# A nanobody against a Xenorhabdus VRR-NUC domain-containing protein

The target was a VRR-NUC domain-containing protein from Xenorhabdus.

Target sequence: MARTPESKVKEQVDSLLAHVGAYVLTPTTGGFGRSGHADKICCVPDKQGGQGSFLAVEVKAGKNKPTALQCRRLLSALNAGAYAAVVNETNLSVFQTWLDTIHNGTLDGPRYLLPKGITLSVNTKVGR

Starting nanobody, numbered sequentially along the chain: EVQLVESGGGLVQAGGSLRLSCVASGITLEYYSLAWYRQPPGNERDWVATILLDYTGYADSVKGRFTVSRDNAKNTLYLQMNSLEPEDTATYYCWDDDDNIWGQGTLVTVSS

In silico complex, binder last:
Amino acid sequence: MARTPESKVKEQVDSLLAHVGAYVLTPTTGGFGRSGHADKICCVPDKQGGQGSFLAVEVKAGKNKPTALQCRRLLSALNAGAYAAVVNETNLSVFQTWLDTIHNGTLDGPRYLLPKGITLSVNTKVGR
Amino acid sequence: EVQLVESGGGLVQAGGSLRLSCVASGITLEYYSLAWYRQPPGNERDWVATILLDYTGYADSVKGRFTVSRDNAKNTLYLQMNSLEPEDTATYYCWDDDDNIWGQGTLVTVSS
């Protein structure tokens, strides 16, 4: 069975999440489900035993961008106090380091992570 | 080419306010992940604030005192700094995260 480029990134993301002991839910859409939610919904444990951190992860391959709906979902998570990431082949190592800082409680930076060269829009068909 | 130009720095007494501006050319700022960083004398650059679409985030040390905003019509990023403290003394940089482009910086000095 051939793996797609995106499924390869998803497997690597799963491995990194398991490494920090995250509780991971991989949402599926069966019949009546909603589209646009993140590929992974996670709770990242605090290494010191404190409260875990909610993390939404959207996985992409190559230069593919989140859809407008996916962007709105990620922003909604951020505005609710969550962490959010878009991960592709180019930022897996950065994602690993960023994830470790969340787990260790040492993050000094934004609660989101994007691959370089990926811009976001909540509007469809933005002329840019 | 992308260029970011900061302005608005200067000398201010503790408790005072300043507004920094970052004018961009070569990009439409609305869609970009943008941030302010600062480099205190003799120290590393520290994250200050970020803006992504309608989301804003702040370092704990500035939360409640600083406000990041964007004027899309002027293609300008702002940092409103209130209740300034001597520890806020630094060169302030705007940063285009998407392109990894920095401005040249603007110096803020807060006297006690």
């Amino acid at each position: 069975m051939a793996r797609t480029p995106e499924s390869k990134v998803k497997e690597q993301v799963d491995s990194l999440l398991a490494h920090v002991g995250a509780y991971v839910l991989t949402p599926t859409t069966g019949g009546f489900g909603r589209s646009g939610h993140a590929d992974k919904i996670c709770c990242v444990p605090d290494k010191q035993g404190g409260q875990g951190s909610f993390l939404a992860v959207e996985v992409k391959a190559g230069k593919n961008k989140p859809t407008a709906l996916q962007c709105r979902r990620l922003l909604s998570a951020l505005n609710a106090g969550a962490y959010a990431a878009v991960v592709n082949e180019t930022n897996l190592s950065v994602f690993q380091t960023w994830l470790d800082t969340i787990h260790n409680g040492t993050l000094d930076g934004p609660r989101y992570l994007l691959p370089k060269g990926i811009t976001l829009s909540v509007n469809t068909k933005v002329g840019r | 080419e992308v260029q970011l130009v900061e302005s608005g720095g200067g000398l201010v007494q503790a408790g005072g306010s300043l507004r920094l501006s970052c004018v961009a050319s070569g990009i439409t700022l609305e869609y970009y992940s943008l941030a302010w960083y600062r480099q205190p004398p003799g120290n590393e650059r520290d994250w200050v604030a970020t803006i992504l679409l309608d989301y804003t985030g702040y370092a704990d040390s500035v939360k409640g005192r600083f406000t990041v905003s964007r004027d899309n019509a002027k293609n300008t990023l702002y940092l409103q700094m209130n209740s300034l403290e001597p520890e806020d003394t630094a060169t302030y940089y705007c940063w285009d995260d998407d392109d990894n482009i920095w401005g040249q910086g603007t110096l803020v000095t807060v006297s006690s």

Every structure here was computed, and every effect was derived by comparing predicted interfaces rather than by measurement.

## CDR1, CDR2 and the surface around target Tyr112

The first mutant paired Y31K with L52V, and it was predicted to hurt binding severely. In the starting design, binder Tyr31 lay against target Val126 and Arg128, and binder Leu52 against target Tyr112, Leu114 and Leu120. The mutant could not be placed reliably, and this comparison alone could not apportion the loss. The starting design remained the baseline.

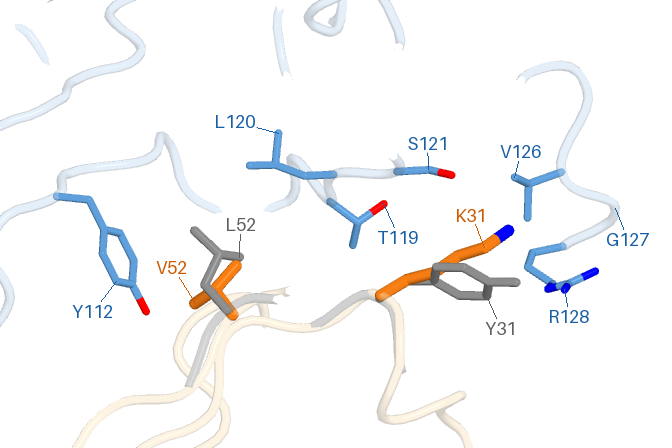
Y31K and L52V laid onto the earlier pose near target Tyr112, Leu120, Val126 and Arg128, with old side chains gray, new ones orange and target residues blue. In every panel, a dashed line is a polar contact in that particular model; the text counts only contacts that most of the models share.

For L52E, the model indicated greatly impaired binding. The binder's leucine had sat among an aromatic ring and aliphatic side chains, whereas the glutamate mutant had no dependable pose. A carboxylate there would probably have shed water without finding a compensating charge.

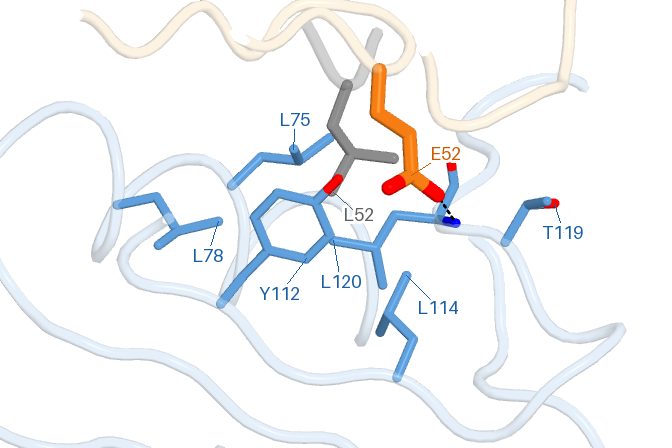
L52E beside target Tyr112, Leu114 and Leu120.

The Y55I mutant showed sharply reduced binding in the prediction. Binder Tyr55 had rested on target Leu78, Arg111 and Tyr112 and hydrogen-bonded to Arg111. With isoleucine, no convincing complex emerged, suggesting that hydrophobicity alone could not replace the reach, flat face or hydroxyl of tyrosine.

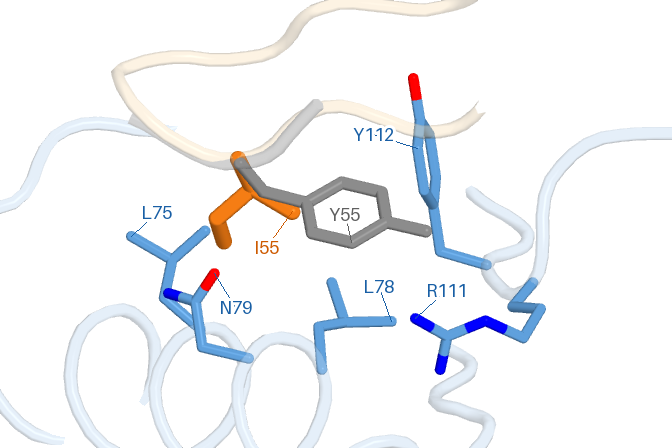
Y55I laid onto the earlier pose near target Leu78, Arg111 and Tyr112.

Computationally, the binder carrying L52V alone bound far less favorably than the baseline. Its position on the target was uncertain, so this swap was damaging even without Y31K. Valine is shorter than leucine and branches nearer the backbone, and it probably failed to fill the space between target Tyr112, Leu114 and Leu120.

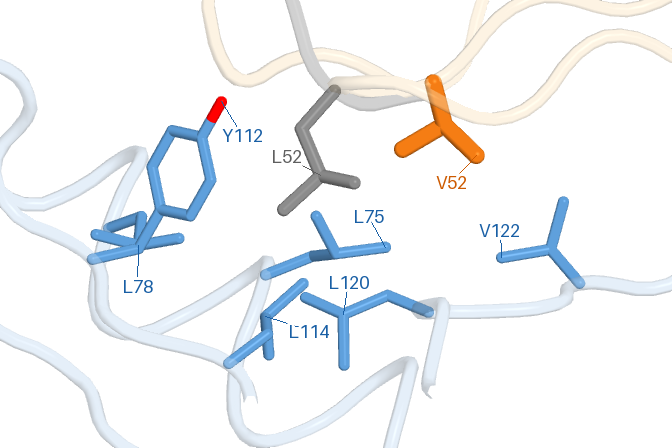
L52V among target Tyr112, Leu114 and Leu120.

When T50L and I51V were introduced together, predicted binding weakened drastically. Binder Thr50 had touched target Pro110 and Tyr112 and hydrogen-bonded to the latter, which binder Ile51 only grazed. The mutant lacked a trustworthy pose. Leucine may have crowded a site suited to a small polar residue, although neither swap was tested alone.

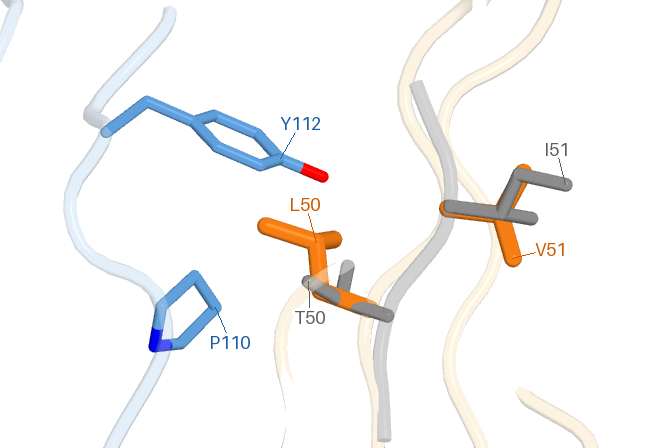
T50L and I51V laid onto the earlier pose beside target Pro110 and Tyr112.

## The flanks of the CDR2 contact

Next came G57Q, which was predicted to help binding. Binder Gly57 had made no lasting contact, but glutamine lay against target Pro110 and Arg111 and hydrogen-bonded to the backbone of Gly109 and Arg111. Its amide plausibly satisfied peptide groups left exposed in that loop. Elsewhere, binder Tyr31 gained contact with target Ser121, binder Asp46 no longer sat near the like charge of target Asp108, and binder Thr50 lost its hydrogen bond. This mutant became the baseline.

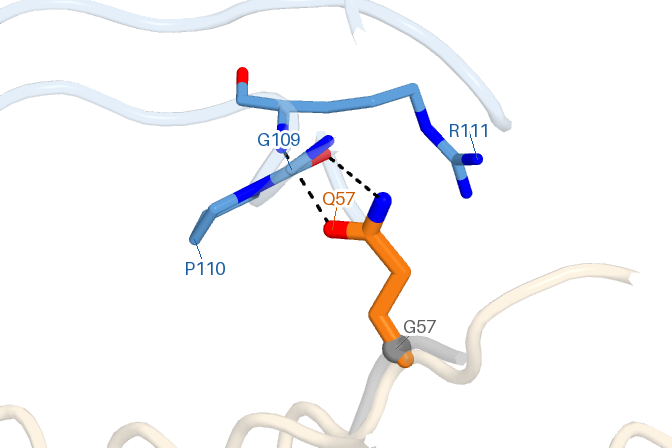
G57Q beside target Gly109, Pro110 and Arg111.

Modelling of D54L returned impaired binding, and the swap was dropped. Binder Asp54 had only brushed the target's helical residues Leu75 and Asn79, and leucine found no consistent partner. These sparse contacts did not explain the loss, though a polar residue may have suited this edge better.

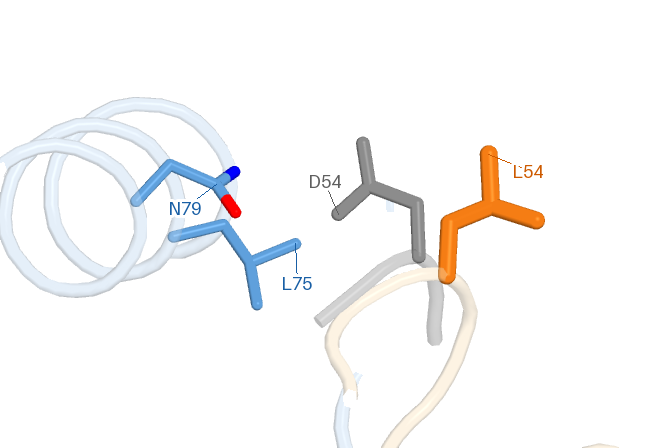
D54L near target Leu75 and Asn79.

The mutant combining Y32D and Q57N showed much lower predicted binding. Binder Tyr32 had leaned on target Thr119, and binder Gln57 had reached the backbone of the target loop; after the swaps, no reliable arrangement was found. Loss of the ring, shortening of the amide side chain, or both could have been responsible.

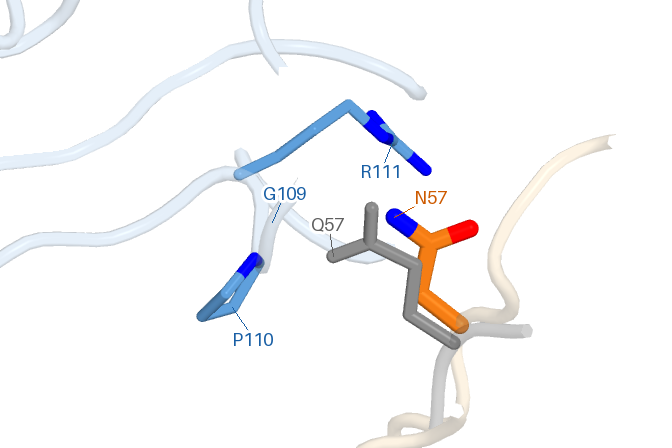
Q57N beside target Gly109, Pro110 and Arg111.

## CDR3 and CDR1 along the target loop

In the calculations, the binder carrying L34M and D98N bound more favorably than the baseline, and both swaps were carried forward. Binder position 34 had no steady contact as either leucine or methionine. Binder Asn98 kept the main-chain hydrogen bond that aspartate had made with target Gly117 and added a bond to the backbone of target Ile118. Unlike a carboxylate, an amide can donate hydrogen bonds, which offered a plausible explanation, but an indirect effect of Met34 could not be excluded. Binder Thr50 also regained its bond to target Tyr112, while binder Tyr31 slipped from target Ser121.

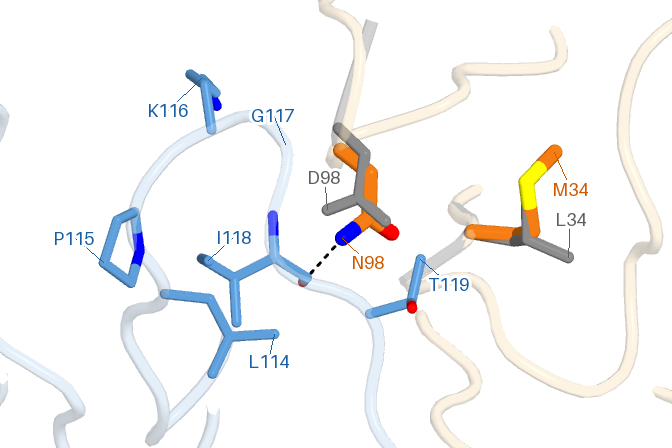
D98N and L34M with target Lys116, Gly117 and Ile118.

Once S33K was introduced, modelled binding fell steeply. Binder Ser33 had sat against target Tyr112 and hydrogen-bonded to it, whereas the lysine mutant could not be positioned with confidence. A long, charged side chain probably did not fit so close to the ring.

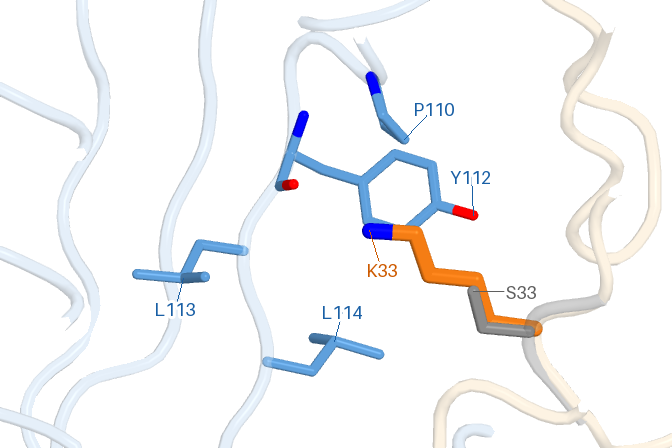
S33K laid onto the earlier pose near target Pro110, Tyr112 and Leu114.

The next swap, T28D, was predicted to leave binding about the same and was not kept. Neither threonine nor aspartate at binder position 28 engaged the target steadily, so the added charge apparently had little to act on. Binder Tyr31 again met target Ser121, without evident benefit.

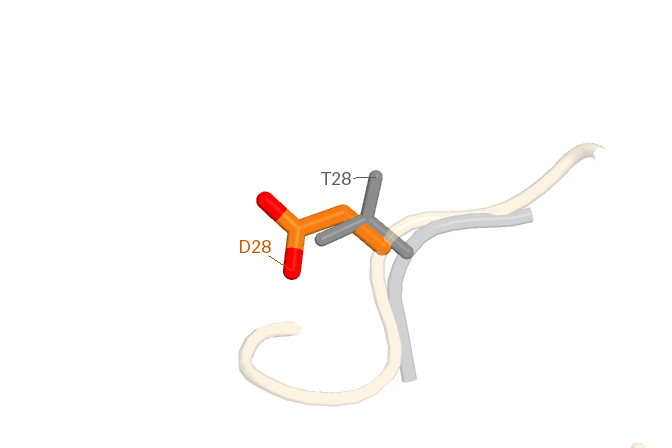
T28D, with no target residue close enough to be drawn.

For Y32F, the model gave essentially unaltered binding, and the baseline retained tyrosine. Phenylalanine rested on target Thr119 just as binder Tyr32 had, which implied that the ring supplied this contact and the hydroxyl was dispensable.

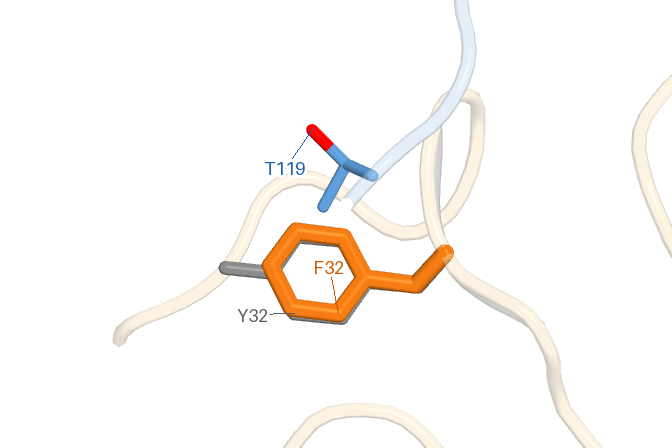
Y32F beside target Thr119.

## The patch between target Leu75 and Leu120

The mutant with L52Y and L53E showed heavily reduced binding in the model. Binder Leu52 had nestled against target Tyr112, Leu114 and Leu120, and binder Leu53 against target Leu75 and Leu120. No credible pose remained. Extra bulk at one position and charge at the other could each have disrupted this nonpolar patch, but their effects were not separated.

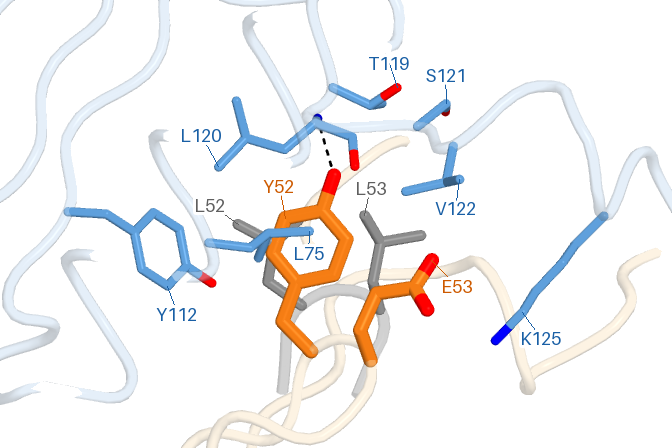
L52Y and L53E near target Leu75, Tyr112 and Leu120.

Computationally, the binder carrying L52F bound less favorably than the baseline. Phenylalanine kept the contacts with target Tyr112 and Leu120 and reached target Leu75 and Leu78, but gave up Leu114. The setback was milder than those with valine or glutamate, suggesting that the site could admit a larger hydrophobic group yet matched the shape of leucine best. Renewed contact between binder Tyr31 and target Ser121 did not compensate, and Leu52 stayed.

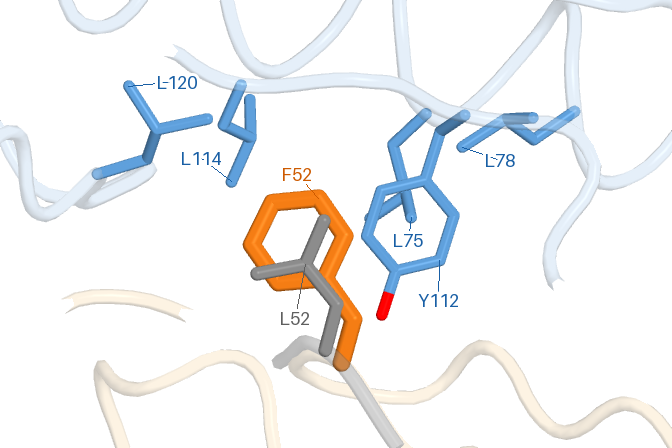
L52F among target Leu75, Leu78, Tyr112, Leu114 and Leu120.

## Contacts around target Thr119 and Tyr112

As for Y31D, it was predicted to strengthen binding, and it joined the baseline. By this stage, binder Tyr31 only skimmed target Thr119, Leu120 and Ser121. Aspartate settled against Thr119, and its main chain hydrogen-bonded to that of Leu120. No salt bridge appeared, so the gain may have come from a smaller side chain letting the backbones approach each other.

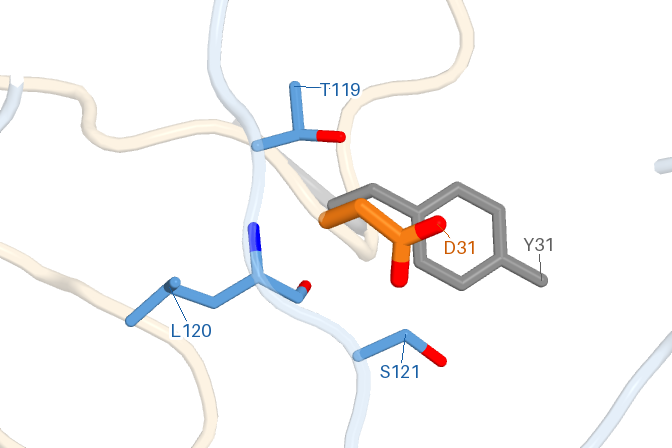
Y31D beside target Thr119, Leu120 and Ser121.

The computed result for S33Y was severely impaired binding. Tyrosine touched target Tyr112 and Leu114 but lacked the hydrogen bond made by binder Ser33. Although binder Tyr55 gained a bond to target Arg111, binder Thr50 parted from target Pro110, binder Leu52 parted from target Leu114, and binder Asp97 lost its backbone hydrogen bond with target Lys116. As with lysine, size was the likely problem, with the ring prying neighboring contacts apart.

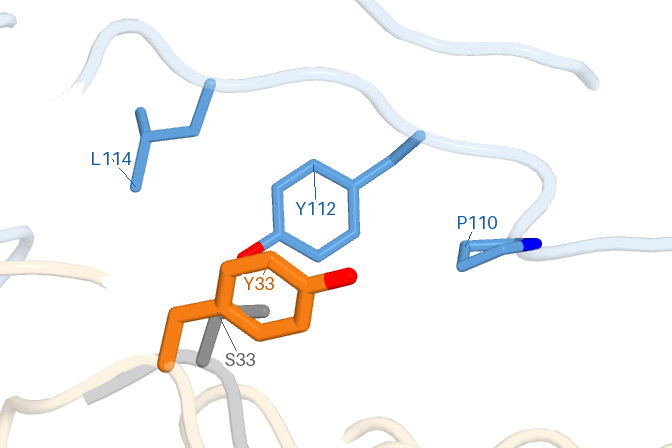
S33Y near target Pro110, Tyr112 and Leu114.

The mutant bearing Y55R and W95F showed far weaker predicted binding and was set aside. In the baseline, binder Tyr55 lay against target Leu78, Asn79 and Tyr112, while binder Trp95 scarcely reached target Lys116. The mutant had no well-defined placement. A need for the ring at position 55 would agree with Y55I, but W95F might also have disturbed the nanobody's own structure.

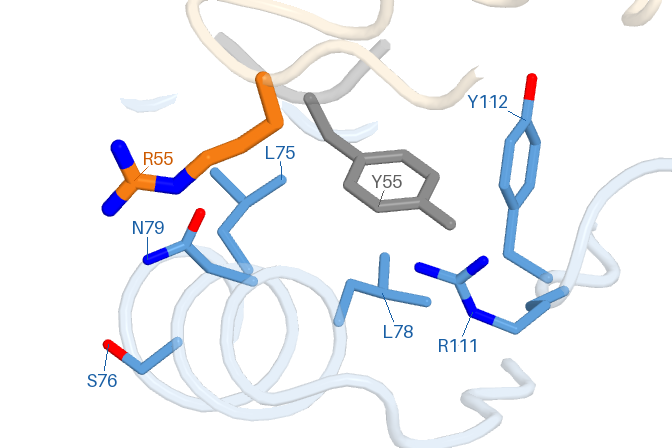
Y55R near target Leu78, Asn79, Arg111 and Tyr112.

## The interface as a whole

The best design carried Y31D, L34M, G57Q and D98N. It was predicted to bind far better than the starting nanobody, and its interface was modelled with confidence.

Final sequence: EVQLVESGGGLVQAGGSLRLSCVASGITLEDYSMAWYRQPPGNERDWVATILLDYTQYADSVKGRFTVSRDNAKNTLYLQMNSLEPEDTATYYCWDDNDNIWGQGTLVTVSS

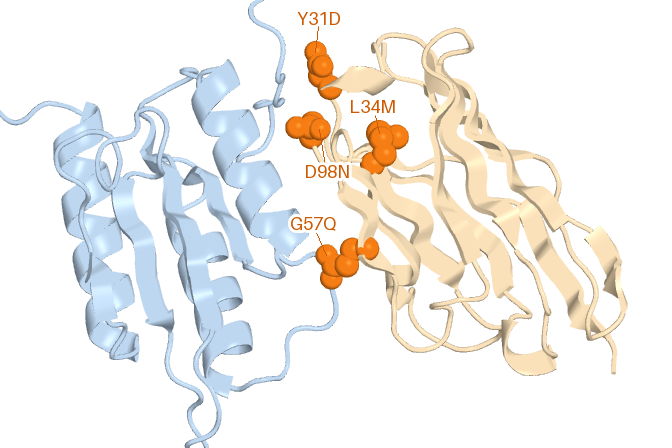
The final complex, with the target pale blue, the binder pale orange and side chains that differ from the start as orange spheres.

The predictions favored a closely fitted center around target Tyr112 and the nearby leucines. On the binder, this meant leucine at 52 and tyrosine at 55, accompanied by nonpolar Leu53 and the small hydroxyl-bearing Ser33 and Thr50. Binder Trp47, which was never varied, covered target Gly109 and Pro110, and either tyrosine or phenylalanine at binder position 32 served against target Thr119.

Around that center, the models favored hydrogen bonds to the backbone of the target loop, made by binder Gln57, Asn98 and the main chain of Asp31. In the final complex, binder Asp54 also hydrogen-bonded to target Asn79, and binder Asp97 held a salt bridge with target Lys116.

The predictions argued against large side chains at binder position 33, shorter, charged or aromatic replacements at 52, leucine at 54 and loss of the ring at 55. They favored preserving the central packing while pairing polar groups with the target's exposed backbone at the rim.